A binder for this transcriptional regulator faces a problem of mixed chemistry. The site is built from helices and presents nonpolar side chains (F55, M60, F78, F87), small residues that leave the main chain within reach (A56, G59, A81) and polar amides (N74, Q75). A partner has to cover the oily groups without depriving the polar ones of hydrogen bonds.

Target sequence: MNDFFLATNRSIAVNDIEVRQIQMKDFDTLAAHAEPIKQFLKDKDHSDEILTELFAAHGMQVISTIACVTDLDNQSLFKLASNEQAFKQLLKTVFLVNQAYFKYEKPKHGAIKAQTSEATWFDSFQFLVSMGHQHSEIMEMTYGAFDGYVKAASKMHRQGIINSAVAARVAQADKKGFETFKKDMSSD

The starting design is a minibinder of 66 residues with three helices.

Starting sequence: MEEEELKKALKELVIRFLRKQEESGKGKKLSEEEFKKEFEELFEIFMNLYKNNKWFDLEKFIKYSR

Structure prediction before any mutation:
Amino acid sequence: MNDFFLATNRSIAVNDIEVRQIQMKDFDTLAAHAEPIKQFLKDKDHSDEILTELFAAHGMQVISTIACVTDLDNQSLFKLASNEQAFKQLLKTVFLVNQAYFKYEKPKHGAIKAQTSEATWFDSFQFLVSMGHQHSEIMEMTYGAFDGYVKAASKMHRQGIINSAVAARVAQADKKGFETFKKDMSSD
Amino acid sequence: MEEEELKKALKELVIRFLRKQEESGKGKKLSEEEFKKEFEELFEIFMNLYKNNKWFDLEKFIKYSR
């Protein structure tokens, strides 16, 4: 999904069923059902065979996940499951529309921060508030928009730190010390 | 698993599911007659899936939904 789809609360209809992007205000409810699905799909495609295996292993979680992002209740979804093609088409659309959550991202080598297990969602909420977002706007964001804003804000914050370090070093450095600083800051 | 044992496990699952649905606030509290009607409909949906739909593995579904 492109950034304009993620930044807006767009949806896709399939067989007259609107599939929504999960919003931050409902994200914890979705994640409670969908995290086992995401782990099951790790390194797998969304073929009909894989979806059959997924439904057999995590059927209630699949139903609950779809219910989070559609207007269908669980009973209606179980009725729909009798039509294999329609149900699988719906499920594929749920994964497509919510790709920002379901996409598996491999950890970078050595990228695990010592504070990752201690980080809270409020660290990210407060970070966006400090960058000018309002709490109510954050809660209405799609997960994809939220994730995109956090990543963009982090990039801007790091660039600001680099810019401040360069300015301070330029003000104080002799030629040799300044060249060493610039090299170290460029060696990512 | 024997069919009668499967039906018993499924009945228990359907009852639990309907009661969770009432507790979630998305469903209304049901009268005794309404609950019985919803139970019979949902039980028949699962039995039809079991008997008529090869892609649905009811035994696995029950085991993972307990």

Every structure and outcome described here is computed, and none rests on a binding measurement. Each step makes a replacement in the incumbent, the best design so far, and is judged against it.

## Step 1: N53A

The binder bearing N53A is predicted to engage the target more tightly than the starting design does. Position 53 lies in the loop after the binder's second helix, where asparagine only grazes target A81 and S82. Alanine does the same, so the contacts do not explain the gain. One possibility is that a methyl group is easier than an amide to shield from water at the rim of the interface. N53A is carried forward.

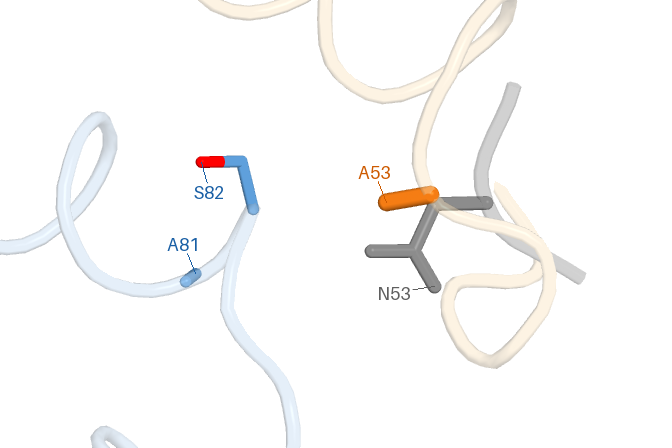
Binder N53A beside target A81 and S82, with the old side chain in gray, the new one in orange and target residues in blue. Only one of the repeated predictions is pictured each time, with dashes for its possible hydrogen bonds; the description keeps to bonds found in a majority of the models.

## Step 2: Q21M

If Q21M were made, predicted binding would be essentially untouched. Glutamine 21, in the binder's first helix, brushes target N74, whereas methionine makes no lasting contact. So faint an interaction apparently costs little to lose in this design, and the nonpolar chain finds nothing in exchange. The incumbent keeps Q21.

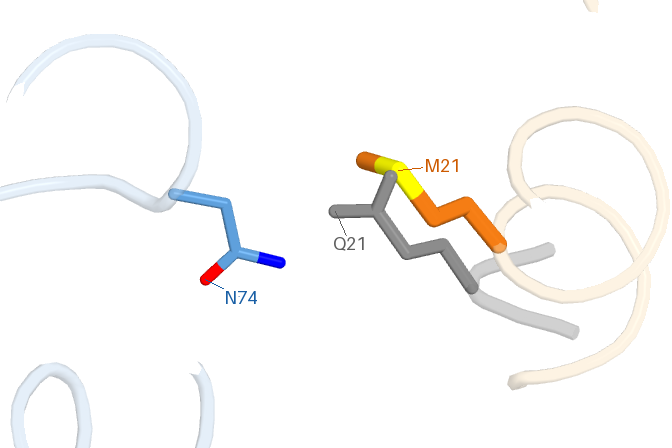
Binder Q21M and target N74.

## Step 3: S65P

Incorporating S65P is expected to reduce affinity. Serine 65, in the tail beyond the binder's third helix, lightly touches target M60, and proline loses that contact. The whole binder also shifts: its F17 reaches target F78, while its Y64 leaves target A57. Proline restricts the backbone and has no NH to donate, either of which could unsettle this end of the chain. The replacement is dropped.

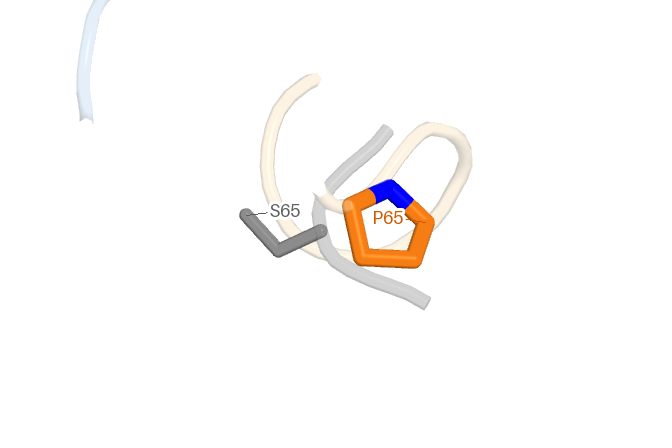
Binder S65P, with the old binder laid onto the new pose and no target residue near enough to be drawn.

## Step 4: S65N

With S65N in place, the binder is predicted to bind the target more readily. Where serine only skims target M60, asparagine hydrogen-bonds to the backbone of target A56, G59 and M60 and rests against H58 and M60. An amide can both donate and accept hydrogen bonds, and it reaches farther than a serine hydroxyl. That probably suits this stretch, where small side chains leave the target's main chain accessible. The incumbent is now N53A/S65N.

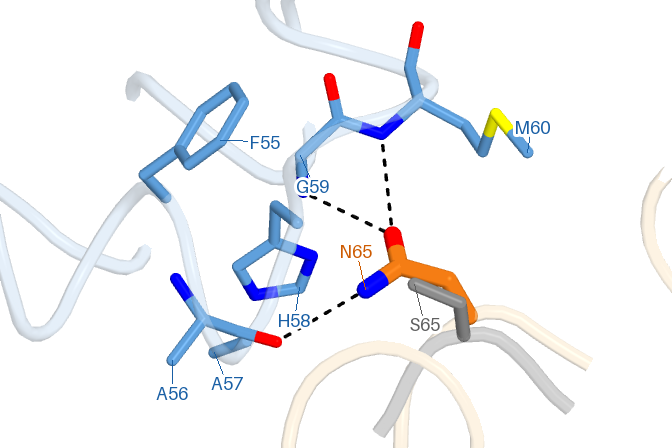
Binder S65N among target F55, A56, A57, H58, G59 and M60.

## Step 5: Y64N

The binder bearing Y64N is predicted to hold the target about as tightly as the incumbent does. Tyrosine 64, in the binder's third helix, lies against target A57. Asparagine keeps that contact and adds a hydrogen bond to the backbone of target A56, but elsewhere binder L42 loses touch with target F78. The gain and loss may cancel, and the aromatic ring seems dispensable here. Y64 stays.

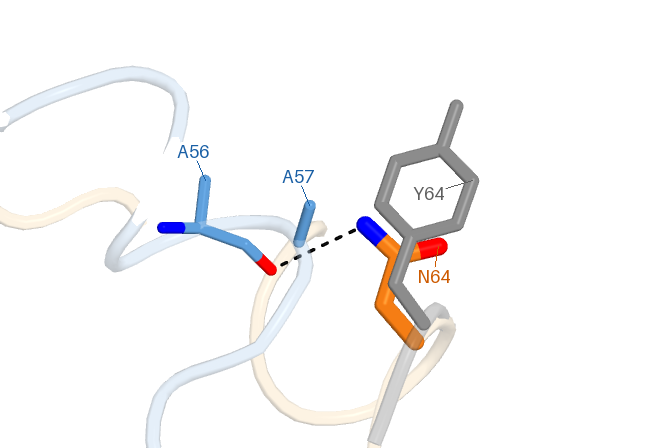
Binder Y64N next to target A56 and A57.

## Step 6: F61Y

If F61Y were made, binding would probably be compromised. Phenylalanine 61, also in the binder's third helix, nestles among target F55, G59, M60 and F78. Tyrosine retains G59 and M60, picks up A56 and hydrogen-bonds to the backbone of M60, but it loses both target phenylalanines. The likely reading is that accommodating the hydroxyl draws the ring away from its aromatic partners, and the new bond does not repay the lost packing. F61 is retained.

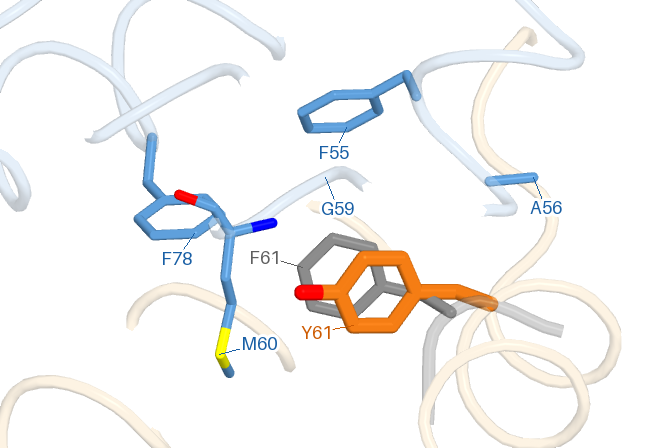
Binder F61Y with target F55, A56, G59, M60 and F78.

## Step 7: W55E

Incorporating W55E is predicted to reduce affinity sharply. Tryptophan 55, in the loop between the binder's second and third helices, contacts target T52, F55, A81, E84, F87 and K88 and hydrogen-bonds to the backbone of A81. With glutamate, the complex cannot be modelled reliably, so no new contacts can be assigned. The indole's broad nonpolar face and NH donor appear to make it an anchor, and a small, charged carboxylate offers neither. The tryptophan stays.

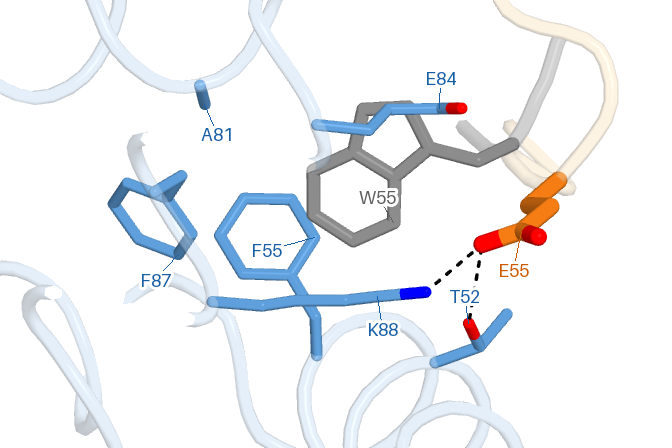
Binder W55E at the site formed by target T52, F55, A81, E84, F87 and K88.

## Step 8: F56P

Given F56P, the binder is expected to bind the target far less readily. Both phenylalanine and proline at this loop position touch target F55, so the direct contact says little about the loss. Elsewhere, binder L49 leaves target A81, while binder F17 and L42 gain target I63 and Q75, respectively. Proline may distort the loop that presents the neighboring tryptophan, or the missing ring may have supported the binder's own fold. The incumbent is unchanged.

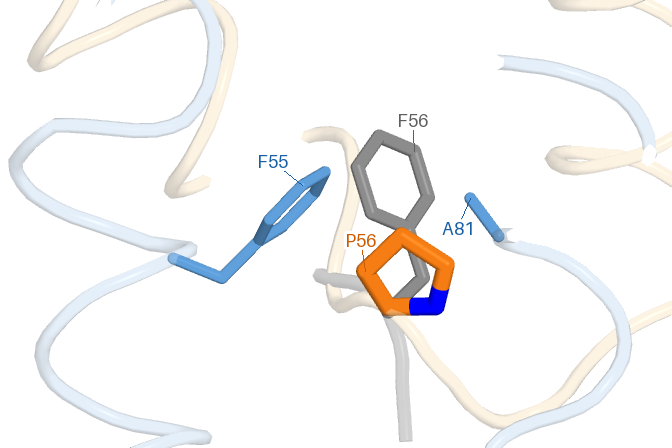
Binder F56P near target F55 and A81.

## Step 9: F46I

The binder bearing F46I is predicted to engage the target much more tightly than the incumbent does. Phenylalanine 46, in the binder's second helix, touches target M60 and F78, and isoleucine keeps only F78. The gains come earlier in the same helix, where binder E41 forms a hydrogen bond to target Q75 and binder L42 settles against target N74 and Q75. The smaller side chain plausibly lets the helix seat better, so a residue can give up a contact and still benefit the interface. The incumbent becomes F46I/N53A/S65N.

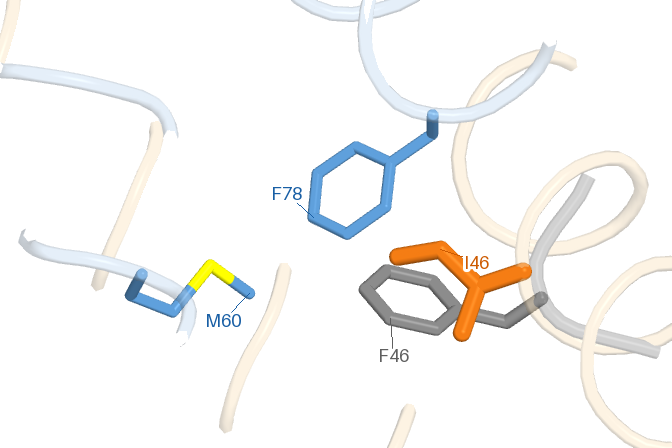
Binder F46I facing target M60 and F78.

## Step 10: F17L

If F17L were made, binding would probably be severely compromised. Phenylalanine 17, in the binder's first helix, spans target M60 and N74, but leucine reaches only M60. Binder L13 also loses target M60, and the hydrogen bonds that the incumbent makes from its Q21 to target N74 and from its E38 to target Q75 disappear. A new contact between binder A53 and target S82 does not compensate. The ring seems to hold its neighbors in position, and it is kept.

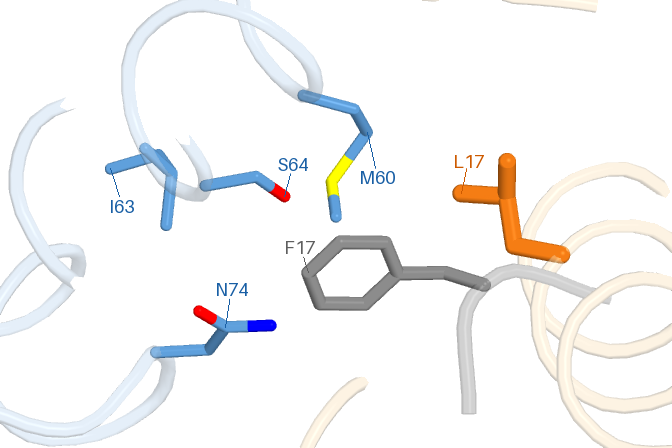
Binder F17L with target M60, I63, S64 and N74.

## Step 11: E41D

Incorporating E41D is not expected to alter affinity appreciably. Glutamate 41, in the binder's second helix, lies against target Q75 and hydrogen-bonds to it. Aspartate, shorter by a methylene, hardly reaches it. This bond evidently contributes little, perhaps because water competes for it, and so it is unlikely to account alone for the predicted gain from F46I. E41 remains.

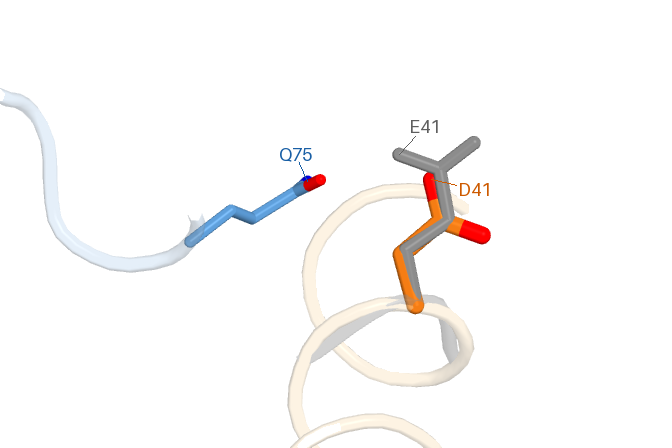
Binder E41D and target Q75.

## Step 12: F17M

Carrying F17M, the binder is predicted to bind the target less readily. Methionine keeps target M60 and reaches F78, and binder A53 gains target S82. However, target N74 loses its contacts with binder positions 17 and 42 and its hydrogen bond with binder Q21, and binder L13 parts from target M60. A flexible nonpolar chain apparently cannot stand in for the flat ring. The replacement is discarded.

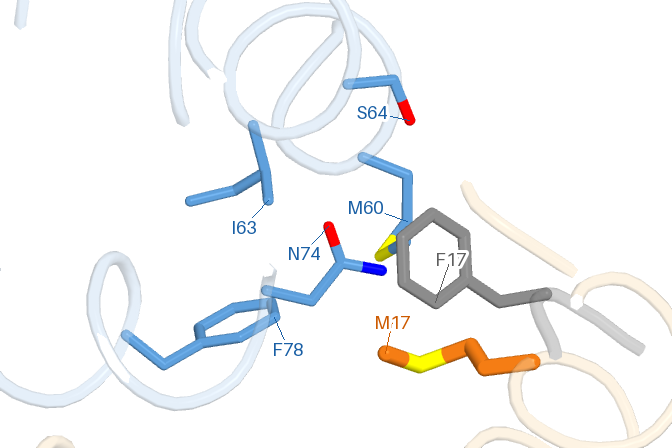
Binder F17M with target M60, I63, S64, N74 and F78.

## Step 13: F17Q

The binder bearing F17Q is predicted to engage the target less tightly than the incumbent does. Glutamine touches target M60 but not N74, which again loses binder Q21 and L42. Polar or not, every replacement tried at position 17 abandons N74, suggesting that the ring's shape matters more than hydrophobicity alone. The contacts do not clearly show why leucine fares worst. F17 stays.

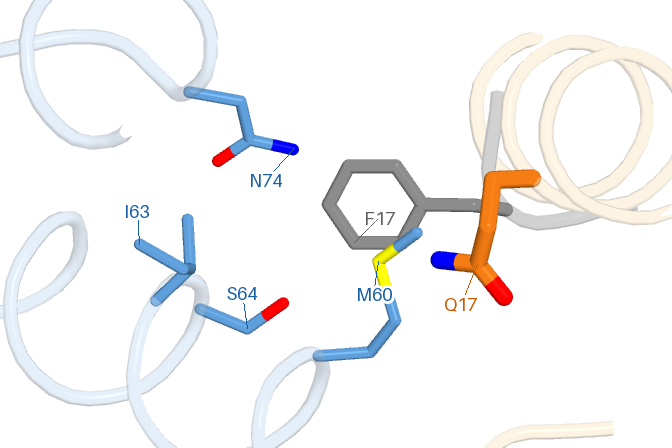
Binder F17Q with target M60, I63, S64 and N74.

## Step 14: N65V

If N65V were made, binding would probably suffer. Valine, in the binder's tail, still touches target M60 but gives up H58 and the hydrogen bonds to the backbone of A56, G59 and M60. Binder L42 also loses target N74 and Q75, and binder F61 loses target F55. Taken with serine and proline, this result suggests that the position needs a polar group long enough to reach the target's main chain. N65 is retained.

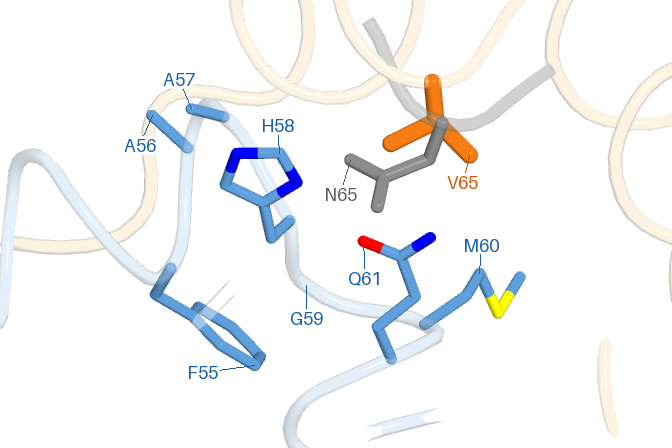
Binder N65V beside target F55, A56, A57, H58, G59, M60 and Q61.

## Step 15: L18K

Incorporating L18K is expected to reduce affinity. Leucine 18, in the binder's first helix, has only glancing contact with target N74, and lysine makes no stable contact with the target. Binder E38 loses its hydrogen bond to target Q75, and binder L42 loses target N74. The effect is probably indirect: leucine may help pack the first helix against the second, a role for which a charged chain is poorly suited. L18 is kept.

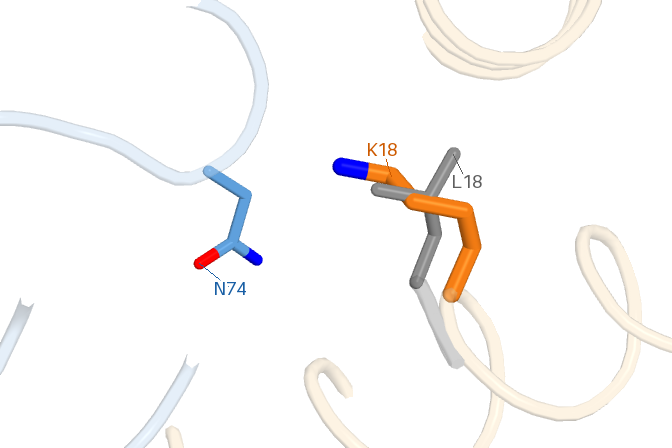
Binder L18K and target N74.

## What the target asks of a binder

The best design overall is F46I/N53A/S65N. It is predicted to bind far better than the starting design, and its interface is modelled with confidence.

Final sequence: MEEEELKKALKELVIRFLRKQEESGKGKKLSEEEFKKEFEELFEIIMNLYKNAKWFDLEKFIKYNR

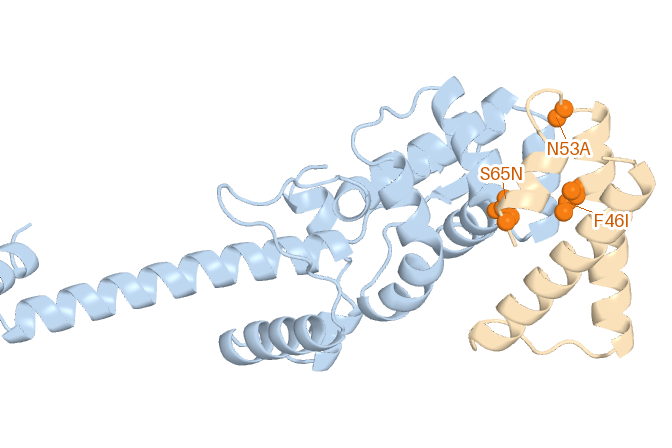
The whole final complex, with the target in pale blue, the binder in pale orange and the side chains that differ from the start as orange spheres.

The predictions favor aromatic residues at the heart of the binder's interface: W55 in the site lined by target F55, A81 and F87, F61 against target F55 and F78, and F17 across target M60 and N74. They also favor keeping binder F56 and L18, whose roles may be structural. At binder position 46, isoleucine is preferred to the bulkier phenylalanine, joining L42 and I45 over target F78. Position 65 does best with asparagine, which bonds to the target backbone at A56, G59 and M60, and position 53 does better with alanine than with asparagine. Binder positions 21, 41 and 64 tolerate the replacements tried, in the designs where they were made.

The predictions argue against proline at binder positions 56 and 65, valine at 65, glutamate at 55, lysine at 18, an added hydroxyl at 61 and loss of the ring at 17. On this surface, they favor a new hydrogen bond when it leaves the surrounding packing intact.